Biochemist: The target is a YbaB/EbfC family nucleoid-associated protein from Dactylosporangium: MDPDRIVEDALRQMRAVEDFQRRSAAMVGRGEALGGLVTAEARGDGGLSAITIDPRAMRSSSQEIGEATLAAARAAIEDLQQQTMAAMQEVVGGEVMDALTGKADPTKLMAEAEQKFRMSADDALAEIDKLRRQGGF

The starting design is a 69-residue minibinder: MSEEQIKLFVELAFALASLEQLHNLLQEIKARPGEIDLEVAEREVERLKRMFRESLERAKRAYEELQAQ

How does it sit?

Structural biologist: Every structure and binding outcome here is a computed prediction, with nothing measured in an assay. The binder lays two helices, joined by a loop, against a mostly helical surface. In its first helix, Phe9 sits among the target's Met88, Val96, Ala99 and Leu100, while Leu19, Leu22, Leu26 and Ile29 follow the target helix from Lys116 to Ile128. Its second helix adds nonpolar contacts, along with salt bridges from Glu42 and Lys60 to the target's Arg132 and Glu114, respectively.

Biochemist: Does the binder change I29R raise, lower or preserve binding?

Structural biologist: It sharply lowers predicted binding. Ile29 rests against the target's Glu127 and Ile128, whereas arginine finds no steady partner. The binder's Lys30, Pro33 and Leu48 also lose contacts. A compact, nonpolar side chain probably helps seat this end of the helix. The starting sequence remains the working design.

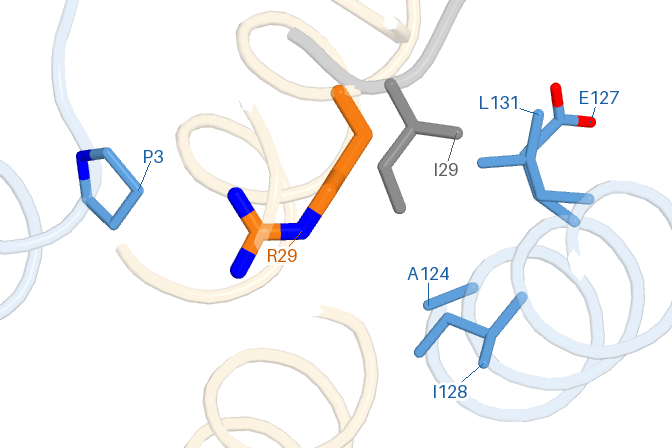
I29R near the target's Glu127 and Ile128, with the old side chain gray, the new one orange and target residues blue. Here and below, any dashes link polar atoms that lie close in one sampled model; the text follows the consensus of the predictions, so the two can differ.

Biochemist: Which binds more tightly, the E28M variant or the working design?

Structural biologist: Neither; they look equivalent in the predictions. Glu28 touches the target's Met1, and methionine touches its Pro3 instead, apparently an even trade. The change isn't kept.

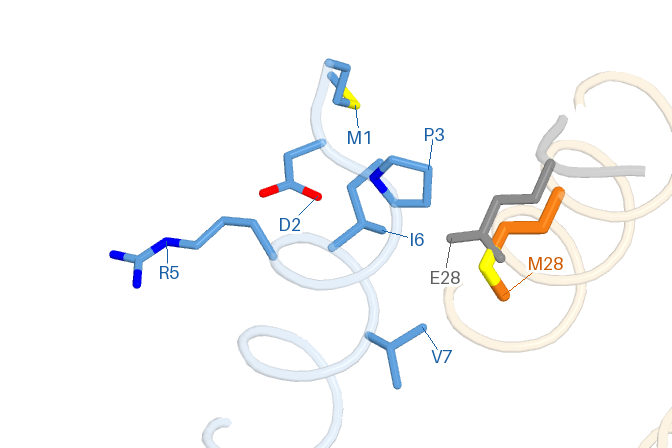
E28M beside the target's Met1, Pro3 and Ile6.

Biochemist: Up, down or flat: how does D37S affect binding?

Structural biologist: Flat, as modelled. Neither aspartate nor serine at this loop position has a lasting contact with the target, so Asp37 stays.

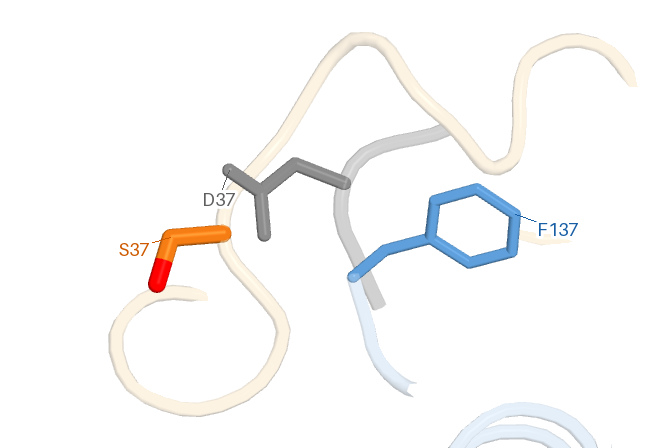
D37S with the target's Phe137.

Biochemist: Tell me if E35Y compromises binding.

Structural biologist: No, predicted binding is intact. Glu35, also in the binder's loop, only grazes the target's Met1, and tyrosine finds no stable resting place on the target. It isn't adopted.

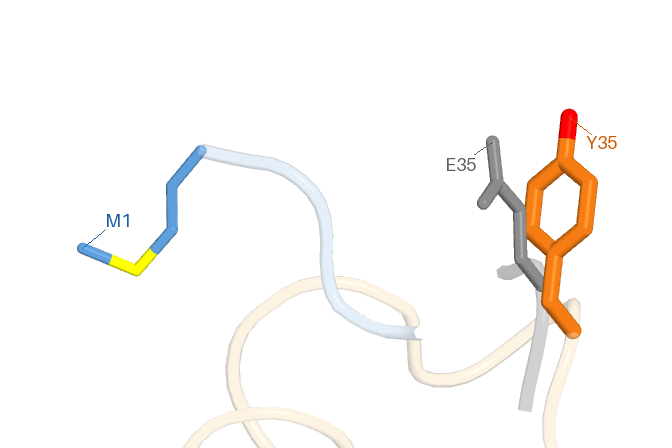
E35Y with the target's Met1.

Biochemist: What are L48D and F52W together likely to do to binding?

Structural biologist: They're expected to diminish it greatly. Both lie in the binder's second helix, facing the target's Phe117. Leu48 lies against that ring, which aspartate hardly reaches. Tryptophan keeps Phe52's contacts with the target's Glu114 and Phe117 but loses Ala113. A charge beside a nonpolar ring may be costly, or the larger tryptophan may fit poorly. The effects can't be separated, and both changes are dropped.

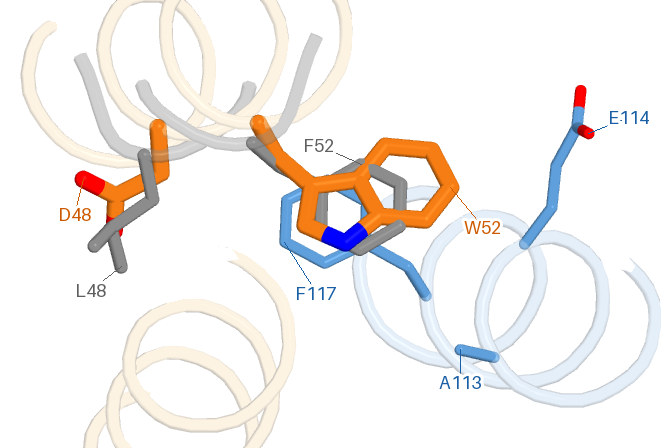
L48D and F52W by the target's Ala113, Glu114 and Phe117.

Biochemist: Does E3K with A17I raise, lower or preserve binding?

Structural biologist: The pair raises predicted binding, and both join the working design. In the first helix, Ala17 scarcely reaches the target's Gln13, while the larger isoleucine settles against it. The binder's Glu28 also gains a hydrogen bond to the backbone of the target's Met1. Position 3 has no steady contact before or after. Filling space at 17 is a plausible explanation, but neither change appears alone, so the charge reversal could also matter.

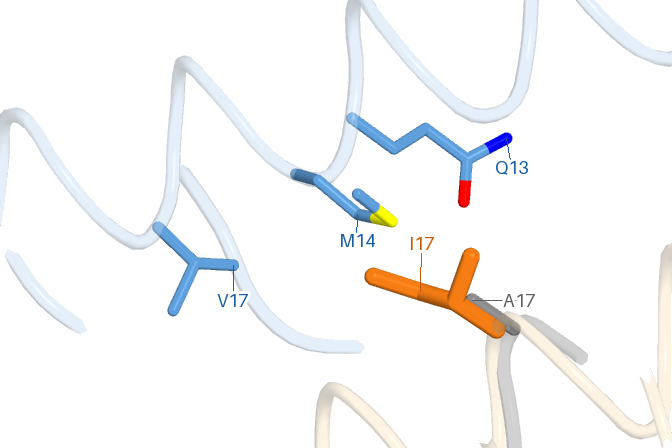
A17I beside the target's Gln13, Met14 and Val17.

Biochemist: Compare E39Y with that new working design. Which binds more tightly?

Structural biologist: Neither, by prediction. Glutamate and tyrosine alike only skim the target's Arg132 from the second helix. The Glu28 hydrogen bond disappears, as does the contact between the binder's Ala13 and the target's Val92, at no evident cost. Glu39 stays.

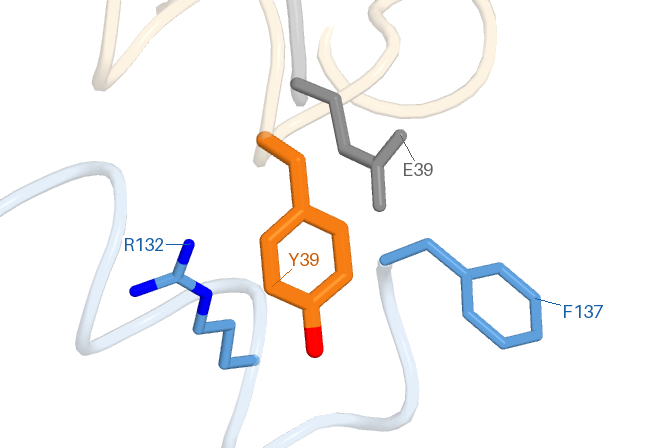
E39Y near the target's Arg132 and Phe137.

Biochemist: Up, down or flat for L19F with A59S?

Structural biologist: Down, in the prediction, so neither is kept. In the working design, Leu19 meets the target's Ala113, Lys116 and Phe117; phenylalanine loses Ala113. Position 59, in the second helix, just brushes the target's Met110 either way. Farther off, the binder's Phe9 exchanges the target's Val96 and Ala99 for Phe20 and Val92. The bulkier ring may shift the first helix, though serine, which favors helices less than alanine, could contribute.

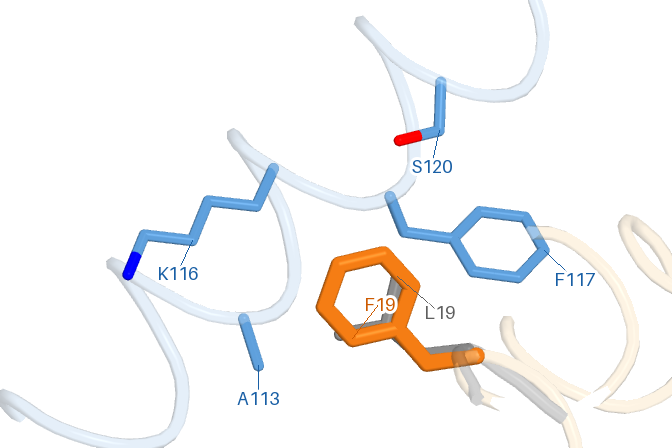
L19F among the target's Ala113, Lys116 and Phe117.

Biochemist: Tell me if F9R with K49L compromises binding.

Structural biologist: Yes, predicted binding is badly compromised. Arginine gives up Phe9's packing with the target's Met88, Val96, Ala99 and Leu100 for a hydrogen bond to the Leu100 backbone. The binder's Val10, Ala13 and Phe14 lose contacts too. Leucine at 49, in the second helix, retains lysine's contacts with the target's Phe117 and Ala121. I suspect the charge at a greasy patch, although the pair doesn't isolate it. Both are discarded.

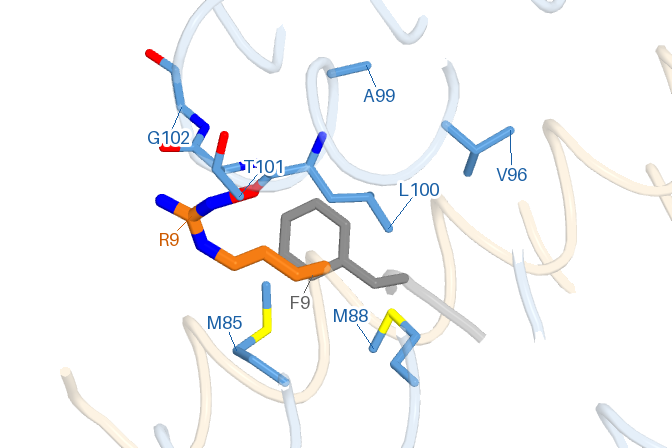
F9R by the target's Met88, Val96, Ala99 and Leu100.

Biochemist: What's L22V likely to do to binding?

Structural biologist: Likely nothing, according to the model. Valine reaches the same target residues, Phe117, Ser120 and Ala121, so a shorter nonpolar side chain seems sufficient. The working design retains Leu22.

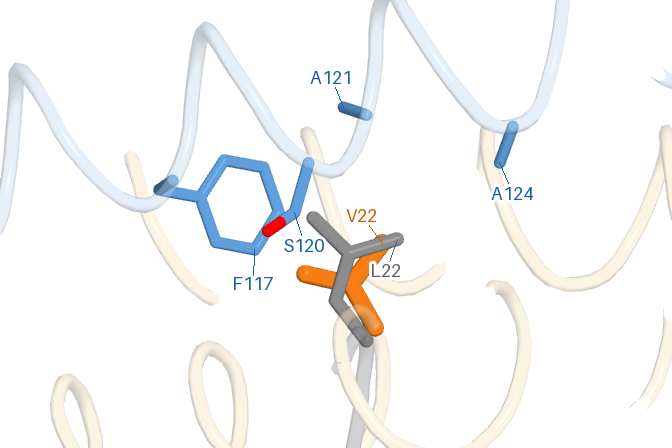
L22V against the target's Phe117, Ser120 and Ala121.

Biochemist: Does E44I raise, lower or preserve binding?

Structural biologist: It raises computed binding and is carried forward. Glu44, in the second helix, makes only glancing contact with the target's Val7. Isoleucine nestles against both Pro3 and Val7 near the target's N-terminus. Those side chains offer nothing to a carboxylate, so covering them with a hydrophobic one probably explains the gain.

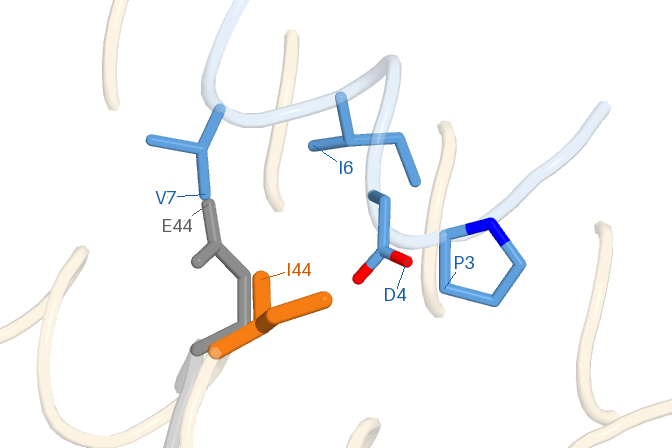
E44I beside the target's Pro3, Ile6 and Val7.

Biochemist: Which binds more tightly, the F14K variant or the working design?

Structural biologist: The F14K variant is predicted to, and it becomes the working design. Phe14, in the first helix, lies against the target's Met14, Val17 and Glu18. Lysine loses Val17 but keeps the others and forms a salt bridge with Glu18. It seems to suit this mixed surface, with its carbon chain along the methionine and its charged tip at the glutamate.

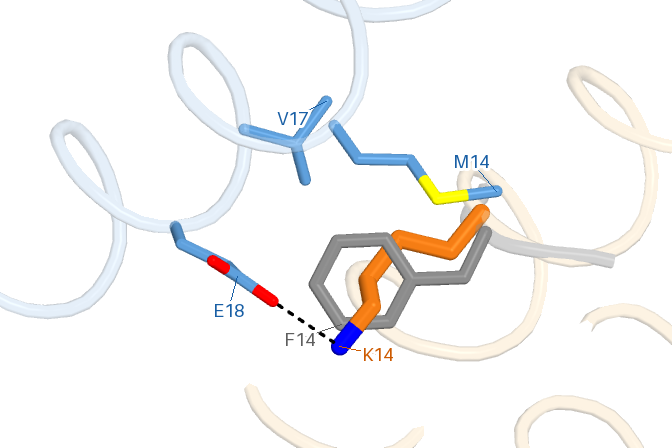
F14K with the target's Met14, Val17 and Glu18.

Biochemist: Up, down or flat for E46D?

Structural biologist: Flat, as computed. Glu46, in the second helix, is only marginally in touch with the target's Leu125, and the shorter aspartate has no steady contact. There was apparently little to lose, and Glu46 stays.

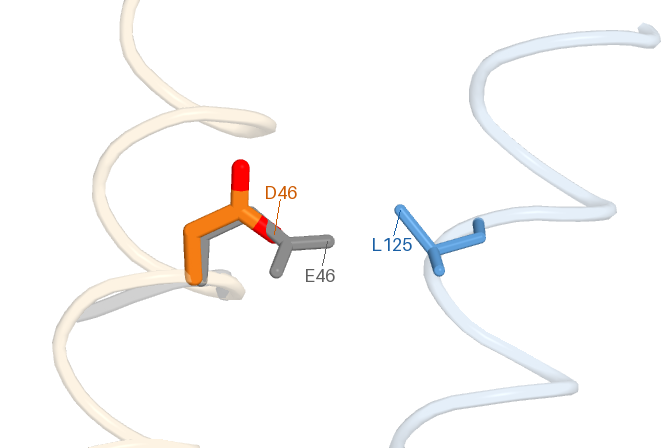
E46D near the target's Leu125.

Biochemist: Does V40L compromise binding?

Structural biologist: No, modelled binding holds. In the working design, Val40 brushes the target's Asp4 from the second helix. Leucine also reaches its Pro3, but both contacts are faint. Elsewhere, the binder's Leu48 gains the target's Phe117 while Ala41 loses the target's Ile128. The change isn't kept.

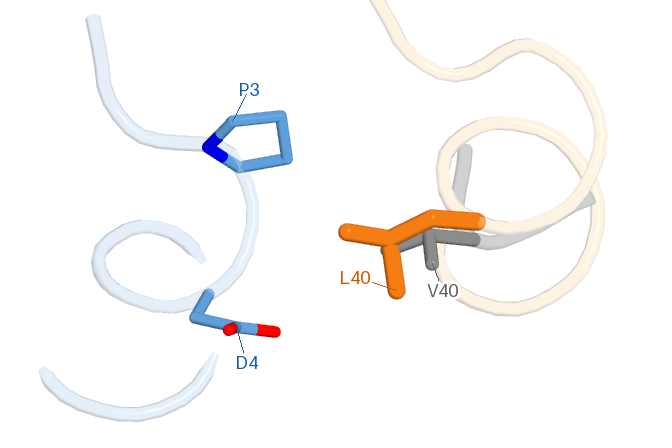
V40L near the target's Pro3 and Asp4.

Biochemist: What's R32F likely to do?

Structural biologist: Likely nothing to predicted binding. Arg32, in the binder's loop, grazes the target's Met1, and phenylalanine makes no lasting contact. Arg32 remains.

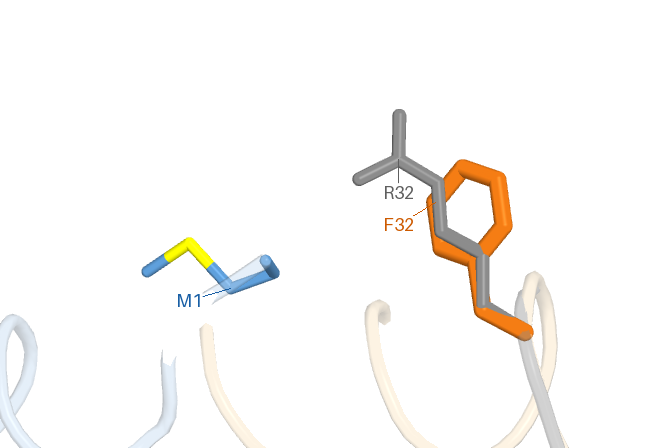
R32F with the target's Met1.

Biochemist: Does F9M with L22V raise, lower or preserve binding?

Structural biologist: It lowers predicted binding, so the pair is dropped. Methionine at 9 keeps the target's Met88 but leaves Val96, Ala99 and Leu100 for Phe20 and Met85. The binder's Met1 also loses the target's Met88 and Leu100. Valine at 22 keeps leucine's partners and was neutral alone in an earlier working design, which points toward F9M. Being nonpolar may not be enough if the side chain settles elsewhere.

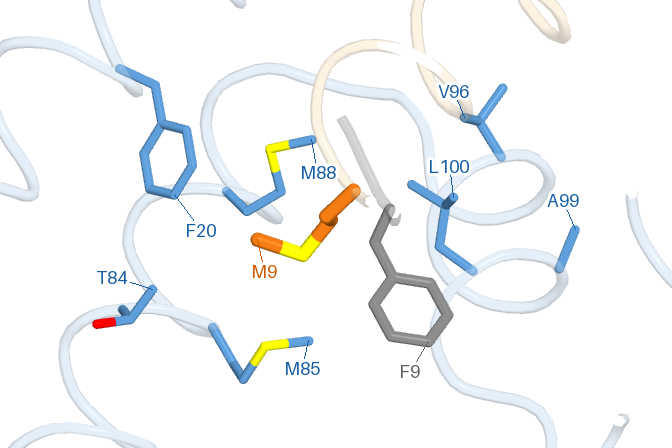
F9M among the target's Phe20, Met85, Met88, Val96 and Leu100.

Biochemist: Compare F9V plus P33F with the working design. Which binds more tightly?

Structural biologist: Neither; the predictions are about level. Valine at 9 loses the target's Ala99 but holds Met88, Val96 and Leu100. In the loop, replacing Pro33 trades packing with the target's Leu131 for a light touch on its Met1. Occupying the same patch may matter more at 9 than having a ring, though the paired changes could offset each other. Neither is adopted.

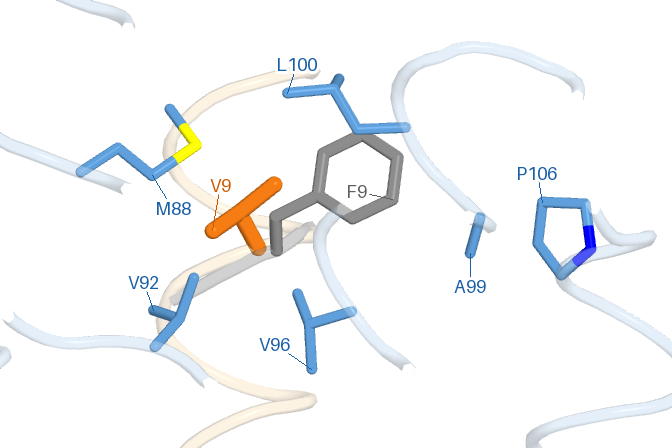
F9V by the target's Met88, Val96, Ala99 and Leu100.

Biochemist: Up, down or flat for P33V?

Structural biologist: Flat, in the model. Valine also gives up the target's Leu131 and only skims its Met1, suggesting that proline's contact is dispensable. Pro33 stays.

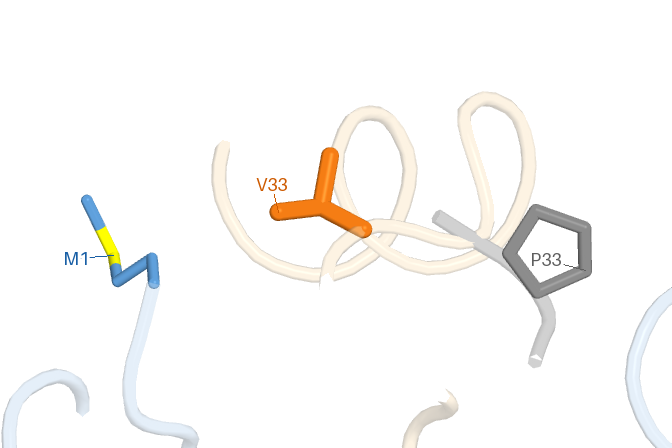
P33V near the target's Met1, with the old binder laid onto the new pose.

Biochemist: Which design comes out best overall?

Structural biologist: The one carrying E3K, F14K, A17I and E44I: MSKEQIKLFVELAKALISLEQLHNLLQEIKARPGEIDLEVAERIVERLKRMFRESLERAKRAYEELQAQ

It is predicted to bind far better than the starting design, and its interface is modelled with confidence.

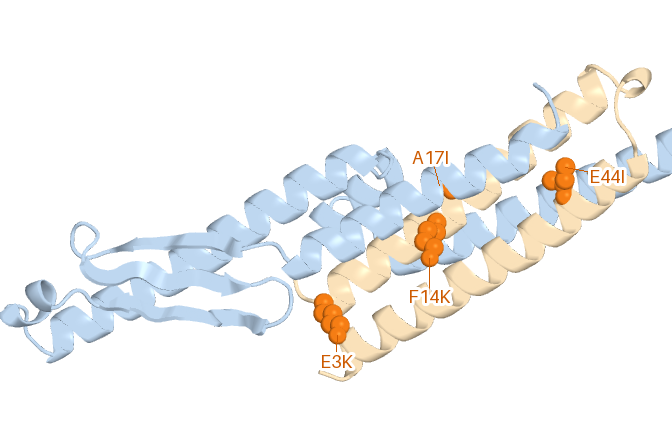
The final complex, with the target pale blue, the binder pale orange and the side chains changed by E3K, F14K, A17I and E44I as orange spheres.

Biochemist: So what does this target want from a binder?

Structural biologist: The predictions favor broad nonpolar packing, with charges placed where they have partners. Binder position 9 suits a hydrophobic side chain that stays on the target's Met88, Val96 and Leu100, as phenylalanine and valine do. The binder's Leu19, Leu22 and Phe52 gather around the target's Phe117, with valine tolerated at 22, and Ile29 covers the target's Ile128. The binder's Glu42 and Lys60 retain their salt bridges, though neither is varied.

The clearest predicted gains come from isoleucine at 44, against the target's Pro3 and Val7, and lysine at 14, paired with its Glu18. Isoleucine at 17 ends up against the target's Ala10, Gln13 and Met14, but its benefit can't be separated from that of E3K.

Changes in the binder's loop, or at 28, 39, 40 and 46, make little computed difference. The predictions argue against arginine at 29. With less certainty, because the changes come in pairs, they also argue against arginine or methionine at 9, and against aspartate at 48 or bulkier rings at 19 and 52 beside the target's Phe117.